Q: The target is a DUF930 domain-containing protein from Pseudomonadota, possibly just one domain of it: MSRRFMMAVGLGFLLAPAASAAPLEDTLAKMSPEFRAHQVCILRGLTAVRQEPALRKADRMKTSIFRPAVVEGTKLTASGGAVRAAGHWYALSFTCDLSGDWKKATSFSFVLGREIPQGDWERLGLWR

The starting nanobody, numbered sequentially along its chain, is: EVQLVESGGGLVQAGGSLRLSCVASGITLSDDFLAWYRQPPGNERDWVATIYDQIKKYADSVKGRFTVSRDNAKNTLYLQMNSLEPEDTATYYCWDVYDNIWGQGTLVTVSS

Structure prediction before any mutation:
């Protein structure tokens, strides 16, 4: 749920997955399958990780900070990912299963790692 | 509060150029998933361009004429629009995909 409540959303446009889903789905459908897999998994992952108290305010995720994520078939494995929550970045390892058309994540599991020192952020392409 | 504010729209003759800006406050745009959409009068919003990291993608109708870019020091997303056509007339919006936040839009009118 966005921190900002737009009037269109406040108009009860369904909260509306149709309004937010249509532009996002259209955008993702125009990308390569591998890039789409990364974005679909990031979006699912942001929701999934918020179950952890330290990650309740998770708002950004990267698949490939320490090493490239691997896509094999309909599975994305990110052994070197990261997640940002409340202005802090944490190492994150995760596995994301995708539907056959790669448009949806069917499962997401993760292991939360250590906080990434702020002195490493610029080198790793991370930001506040 | 998180806000995206577009500017740079206006009236331009066909063949002309405009550069739109989208300035973010309350968030950092670096290496984020950002998009430009446009809404022609009486029509739905259409995708124009996307930028994620160094990856840029464009709708076929604007490819070769429009360029999306980002200036992280200014926390600003740009859309350079060249060789404008009357069919490019629309309100242009920037969008922060991960936060699902839209700007208020800037009107571009291309006259023949």
């Amino acid at each position: 749920m966005s921190r900002r409540f737009m009037m269109a959303v406040g108009l009860g446009f369904l909260l509306a997955p149709a309004a937010s889903a249509a532009p996002l789905e259209d955008t993702l459908a125009k990308m390569s399958p591998e890039f789409r897999a990364h974005q679909v998994c990031i979006l699912r992952g942001l929701t999934a990780v918020r179950q952890e108290p330290a990650l309740r305010k998770a708002d950004r995720m990267k698949t490939s900070i320490f090493r490239p994520a691997v896509v094999e078939g309909t599975k994305l494995t990110a052994s070197g990912g990261a997640v940002r929550a409340a202005g802090h970045w944490y190492a994150l390892s995760f596995t994301c299963d995708l539907s056959g058309d790669w448009k949806k994540a069917t499962s997401f599991s993760f292991v939360l790692g250590r906080e990434i020192p702020q002195g490493d952020w610029e080198r790793l392409g991370l930001w506040r | 509060e998180v806000q995206l504010v577009e500017s740079g729209g206006g009236l331009v003759q066909a063949g002309g150029s405009l550069r739109l800006s989208c300035v973010a406050s309350g968030i950092t745009l670096s290496d984020d998933f950002l998009a430009w959409y446009r809404q022609p009068p009486g029509n739905e919003r259409d995708w124009v361009a996307t930028i994620y990291d160094q990856i840029k993608k464009y709708a076929d109708s604007v490819k070769g004429r429009f360029t999306v870019s980002r200036d992280n020091a200014k926390n600003t997303l740009y859309l350079q629009m060249n060789s404008l056509e009357p069919e490019d007339t629309a309100t242009y919006y920037c969008w922060d995909v991960y936060d699902n936040i839209w700007g208020q839009g800037t009107l571009v009118t291309v006259s023949s």

A: All the structures and outcomes here are computed predictions, not measurements.

Q: The first variant is Y52N+D96Y+I101W. The binder's Y52, in CDR2, rests against target F35 and Q39. In CDR3, D96 forms a salt bridge with target R60, and I101 has no steady contact. Is this likely to harm binding?

A: Yes, likely severely, and the starting design remains the lead. No reliable pose emerges. Removing both an aromatic contact and a charge pair may be too costly, but no single replacement can be blamed.

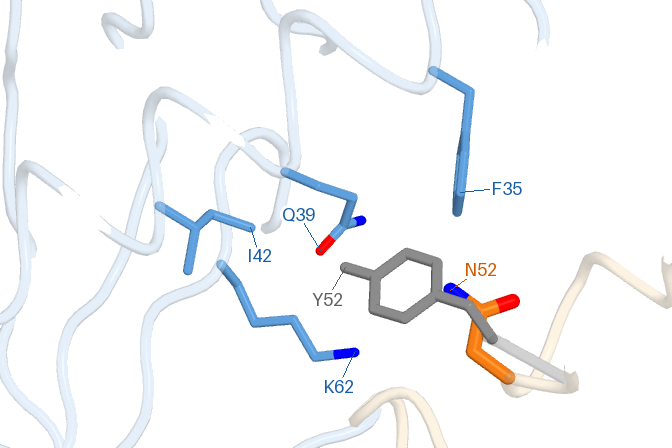
Y52N overlaid on the earlier pose near target F35, Q39, I42 and K62, with the old side chain gray, the new one orange and target residues blue. Here and below, any dashes link polar atoms that lie close in one sampled model; some don't hold up in repeat predictions, and the text doesn't count them.

Q: The binder's K57, in CDR2, makes no steady contact. Which direction does binding move with K57F?

A: Sharply upward in the prediction, making this the current lead. The pose shifts, and F57 lies against target M31, S32 and F35. A ring probably covers this largely nonpolar patch better than a flexible, charged lysine.

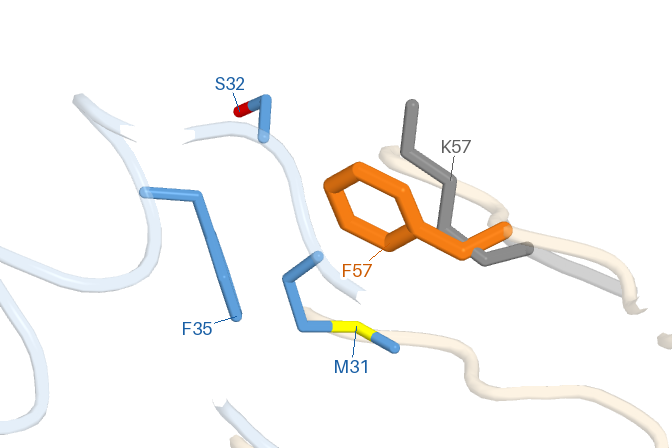
K57F with target M31, S32 and F35.

Q: Next is D31H+Y52F+D99Y. The binder's D31, in CDR1, touches target W127, Y52 meets target F35 and Q39, and D99, in CDR3, pairs with target R60. What is the expected effect?

A: It is expected to diminish binding, so the lead stays. In a shifted pose, H31 and F52 keep the same partners, while Y99 hydrogen-bonds to target D59 and leans on R60. The lost salt bridge is a plausible cause, though untested alone.

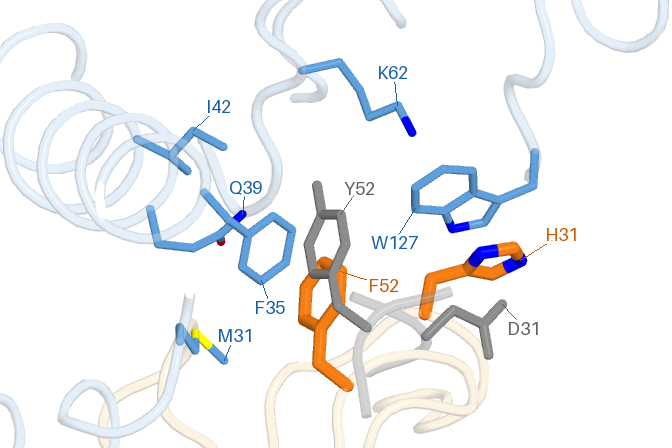
Y52F and D31H with target M31, F35, Q39, I42, K62 and W127.

Q: Assuming D31G were built, removing the binder side chain that touches target W127, would it beat the current lead?

A: Most likely, yes, and it becomes the lead. The pose adjusts, the G31 backbone hydrogen-bonds to target K62, and the binder's Y52 also reaches K62. Glycine's small size and flexibility may let the loop settle better.

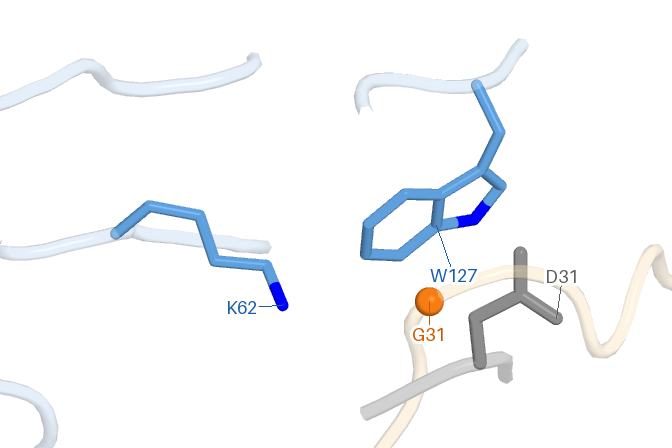
D31G with target K62 and W127.

Q: The binder's F33, in CDR1, contacts target T27, L28, F35 and Q39. Is F33L a stronger binder?

A: No, it is predicted to be weaker and is dropped. L33 reaches only target M31 and Q39, and the shifted pose loses the backbone bond from binder G31. With these neighbours, leucine seems to fill the space less well.

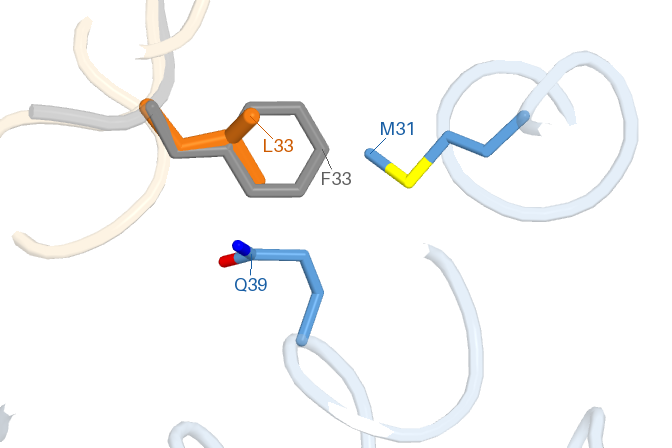
F33L with target M31 and Q39, the old binder overlaid on the new pose.

Q: Now D32S+F33L+D53E. The binder's D32 forms a salt bridge with target R60 and touches W127, F33 has the contacts just described, and D53, in CDR2, pairs with target K62. Would this bind any differently from the current lead?

A: Yes, more strongly by prediction, and all three are carried forward. S32 and L33 only graze the target, while E53 keeps the K62 salt bridge. The pose shifts, and the backbones of binder T28 and S30 now hydrogen-bond to target R60, which may explain the gain. Since F33L alone is unfavorable, its setting appears to matter, but neither companion can be singled out.

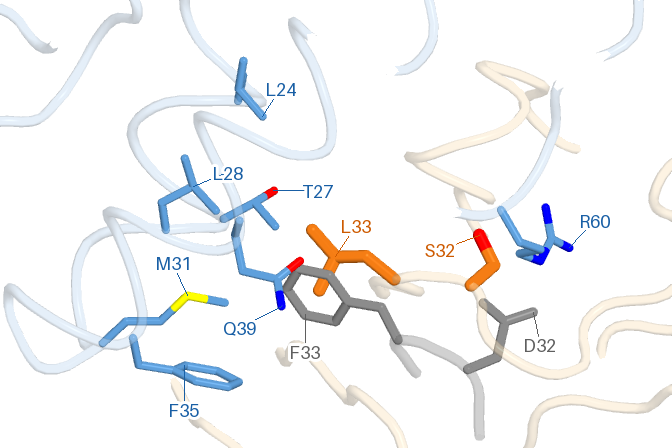
F33L and D32S with target L24, T27, L28, M31, F35, Q39 and R60.

Q: Consider G31D+F57G+D99N. The binder's G31 now skims target R60 and W127, F57 covers target K30, M31 and F35, and D99 pairs with R60. Is this likely to be harmful?

A: Yes, likely harmful, and the lead is unchanged. D31 gains a salt bridge to target K62 and a backbone bond to R60, but G57 and N99 hardly make contact. Losing the ring and the R60 charge pair may outweigh those gains, and aspartate at 31 may itself be a cost.

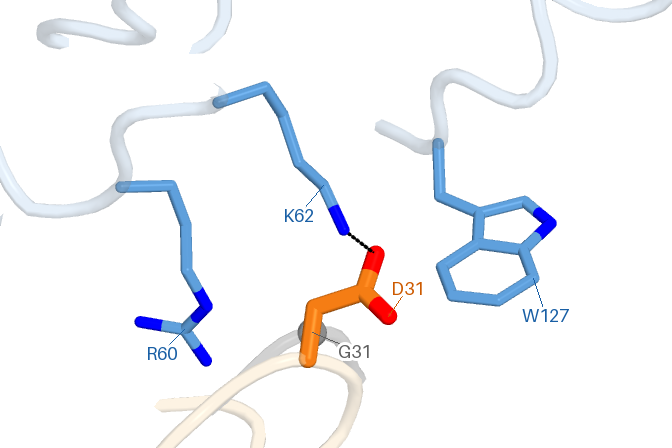
G31D with target R60, K62 and W127.

Q: The binder's Y58, in CDR2, only brushes target K30. Which way does binding move with Y58F?

A: The prediction stays flat, so the lead keeps tyrosine. F58 is equally peripheral, suggesting that the hydroxyl contributes little.

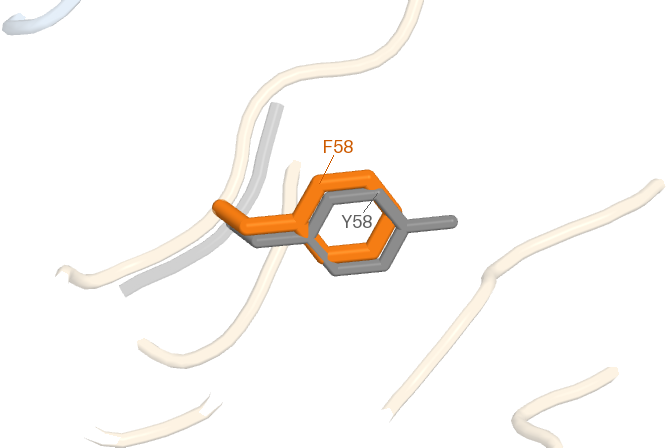
Y58F, with no target residue near enough to draw.

Q: Take S30D+I55N+F57Y. The binder's S30, in CDR1, bonds through its backbone to target R60 and touches W127. I55, in CDR2, rests on target F35, and F57 covers target K30, M31 and F35. What effect is expected?

A: Essentially none, and the lead stays. D30 and Y57 preserve those contacts, while N55 largely lets go of F35. Binder Y52 and E53 gain contact with target W127, possibly compensating.

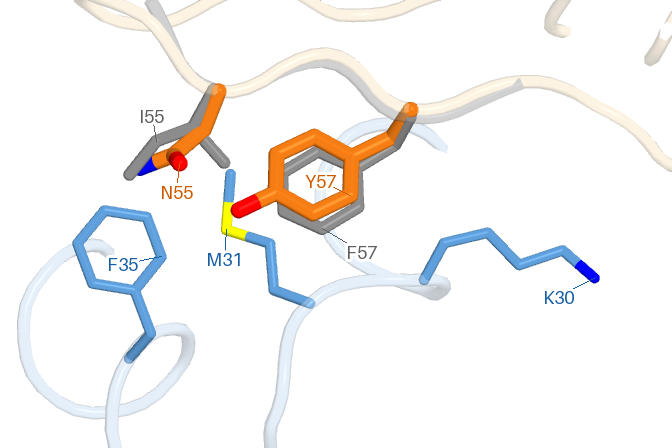
F57Y and I55N with target K30, M31 and F35.

Q: The binder's L33 lightly touches target T27, L28, M31 and Q39. If L33I were built, would it beat the current lead?

A: Probably not; they are predicted to be even, so leucine stays. I33 sits against target Q39, and the two similarly sized nonpolar side chains seem interchangeable here.

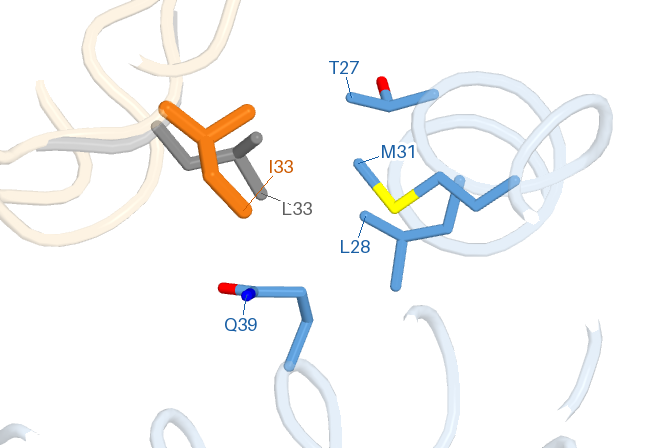
L33I with target T27, L28, M31 and Q39.

Q: Back at the binder's Y58, on the fringe near target K30, is Y58L a stronger binder?

A: No, it is predicted to bind about as well and is not adopted. L58 also just brushes K30, so even the ring appears dispensable.

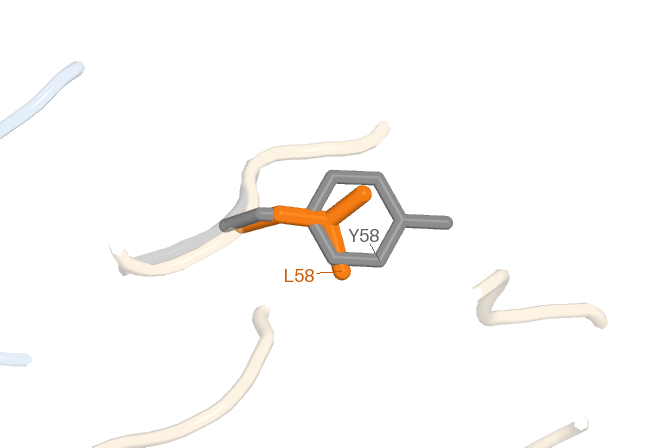
Y58L, with no target residue near enough to draw.

Q: The binder's G31 makes only glancing contact with target R60 and W127. Would G31N bind any differently?

A: Yes, more weakly in the prediction, so glycine stays. N31 rests on target W127, and the contacts don't explain the decline. As with D31G, a likely reading is that this loop benefits from glycine's freedom.

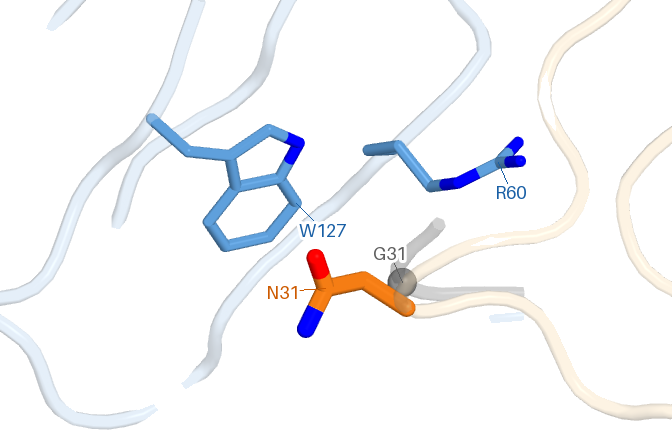
G31N with target R60 and W127.

Q: Next is L29F+L33P+Y98L. In the binder's CDR1, L29 grazes target R60, and L33 grazes target T27, L28, M31 and Q39. Y98, in CDR3, hydrogen-bonds to Q39 and lies on target I42, L43 and L46. Is this likely to be harmful?

A: Yes, likely very harmful, and the lead holds. There is no dependable pose to inspect. Leucine cannot supply tyrosine's hydrogen bond, and proline or phenylalanine could distort CDR1, but their effects cannot be separated.

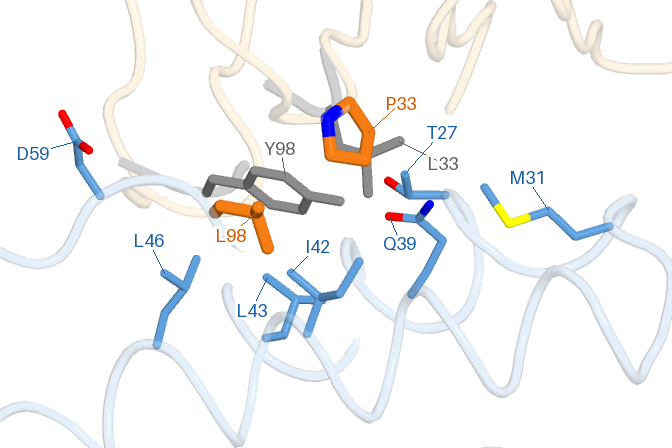
Y98L and L33P overlaid on the earlier pose, with target T27, M31, Q39, I42, L43, L46 and D59.

Q: The binder's S32 is in faint contact with target R60. Which direction does binding move with S32R?

A: Steeply downward in the prediction, so serine stays. R32 hydrogen-bonds to the backbone of target D59 but brings its positive charge close to R60. Repulsion probably drives the accompanying shift in pose, which costs the binder's framework residues Y37 and W47 contacts around target T27.

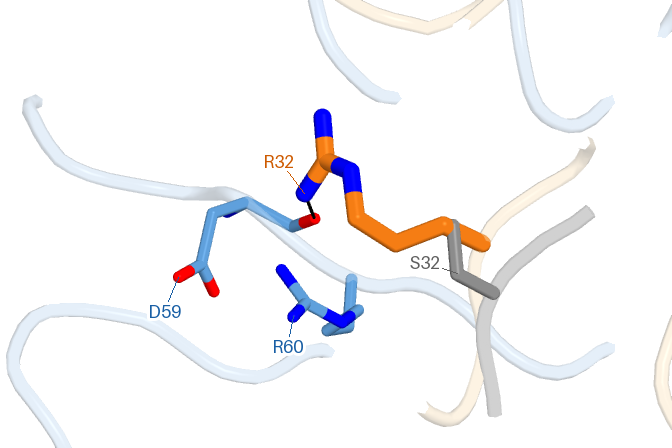
S32R with target D59 and R60.

Q: The binder's L29 scarcely reaches target R60. What is the expected effect of L29I?

A: No real effect is expected, and the lead is retained. I29 is just as marginal, consistent with a conservative swap at the interface's edge.

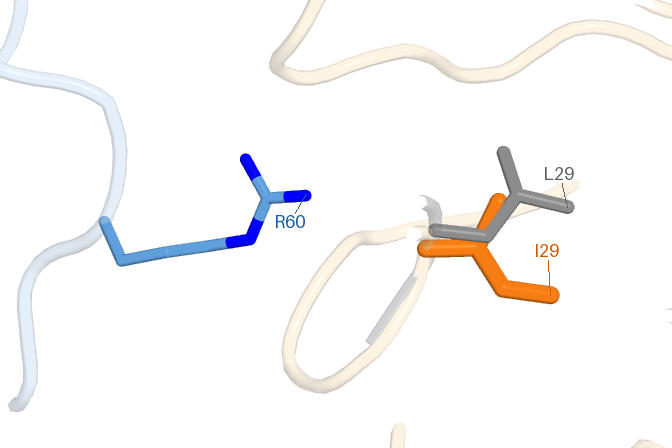
L29I with target R60.

Q: The binder's S30 has its backbone bond to target R60 and its contact with W127. Would S30D alone beat the current lead?

A: Probably not; the predictions are level, and serine stays. D30 keeps both interactions. The bond comes from the backbone, which likely explains why the side chain matters little.

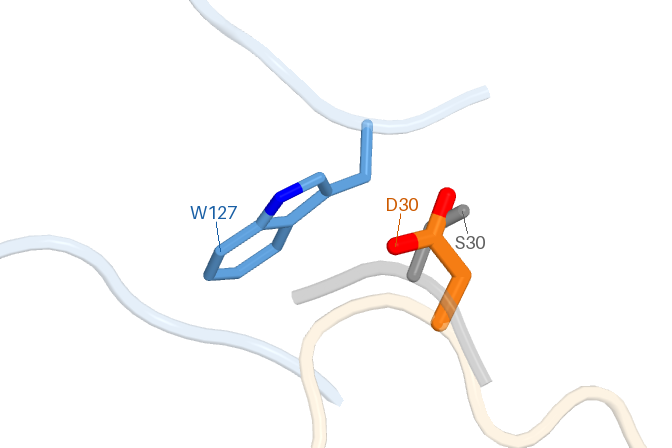
S30D with target W127.

Q: Which design is best overall?

A: The one carrying D31G+D32S+F33L+D53E+K57F. It has a confidently modelled interface and is predicted to bind far better than the start.

Its sequence is: EVQLVESGGGLVQAGGSLRLSCVASGITLSGSLLAWYRQPPGNERDWVATIYEQIKFYADSVKGRFTVSRDNAKNTLYLQMNSLEPEDTATYYCWDVYDNIWGQGTLVTVSS

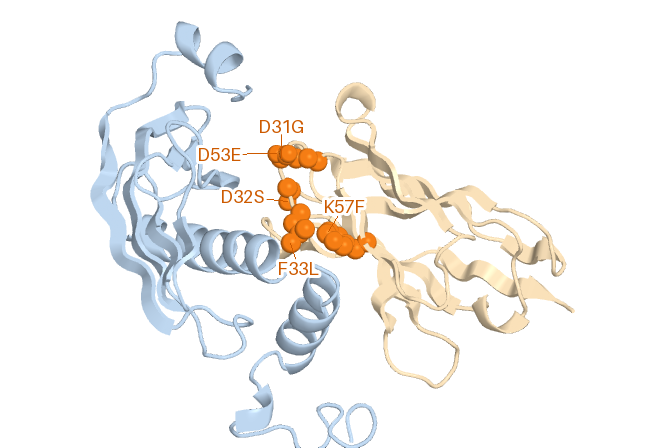
The final complex, with the target pale blue, the binder pale orange and side chains that differ from the start as orange spheres.

Q: What does this target want from a binder?

A: The predictions favor nonpolar cover for its helices. The clearest gain is an aromatic ring at binder 57, over target M31 and F35, with Y52 and I55 alongside. Binder Y98 spans target I42, L43 and L46 while hydrogen-bonding to Q39. Binder Y37, W47, W95 and W102 hold the stretch from target P23 to K30. These supporting contacts are modelled, but their individual worth is untested.

The favored design also meets the target's positive charges with acids: binder D99 with R60, E53 with K62, and D60 with K30. In CDR1, it uses glycine at 31 and serine at 32, with the backbones of 28 and 30 bonding to target R60. Leucine or isoleucine suits binder 33 in that setting, while 29, 30 and 58 tolerate the modest single changes tried.

The predictions argue against a positive charge at binder 32, a side chain at 31, and shrinking F33 on its own. Combinations that strip the ring from binder 52, 57 or 98, or the acid from 96 or 99, also fare poorly.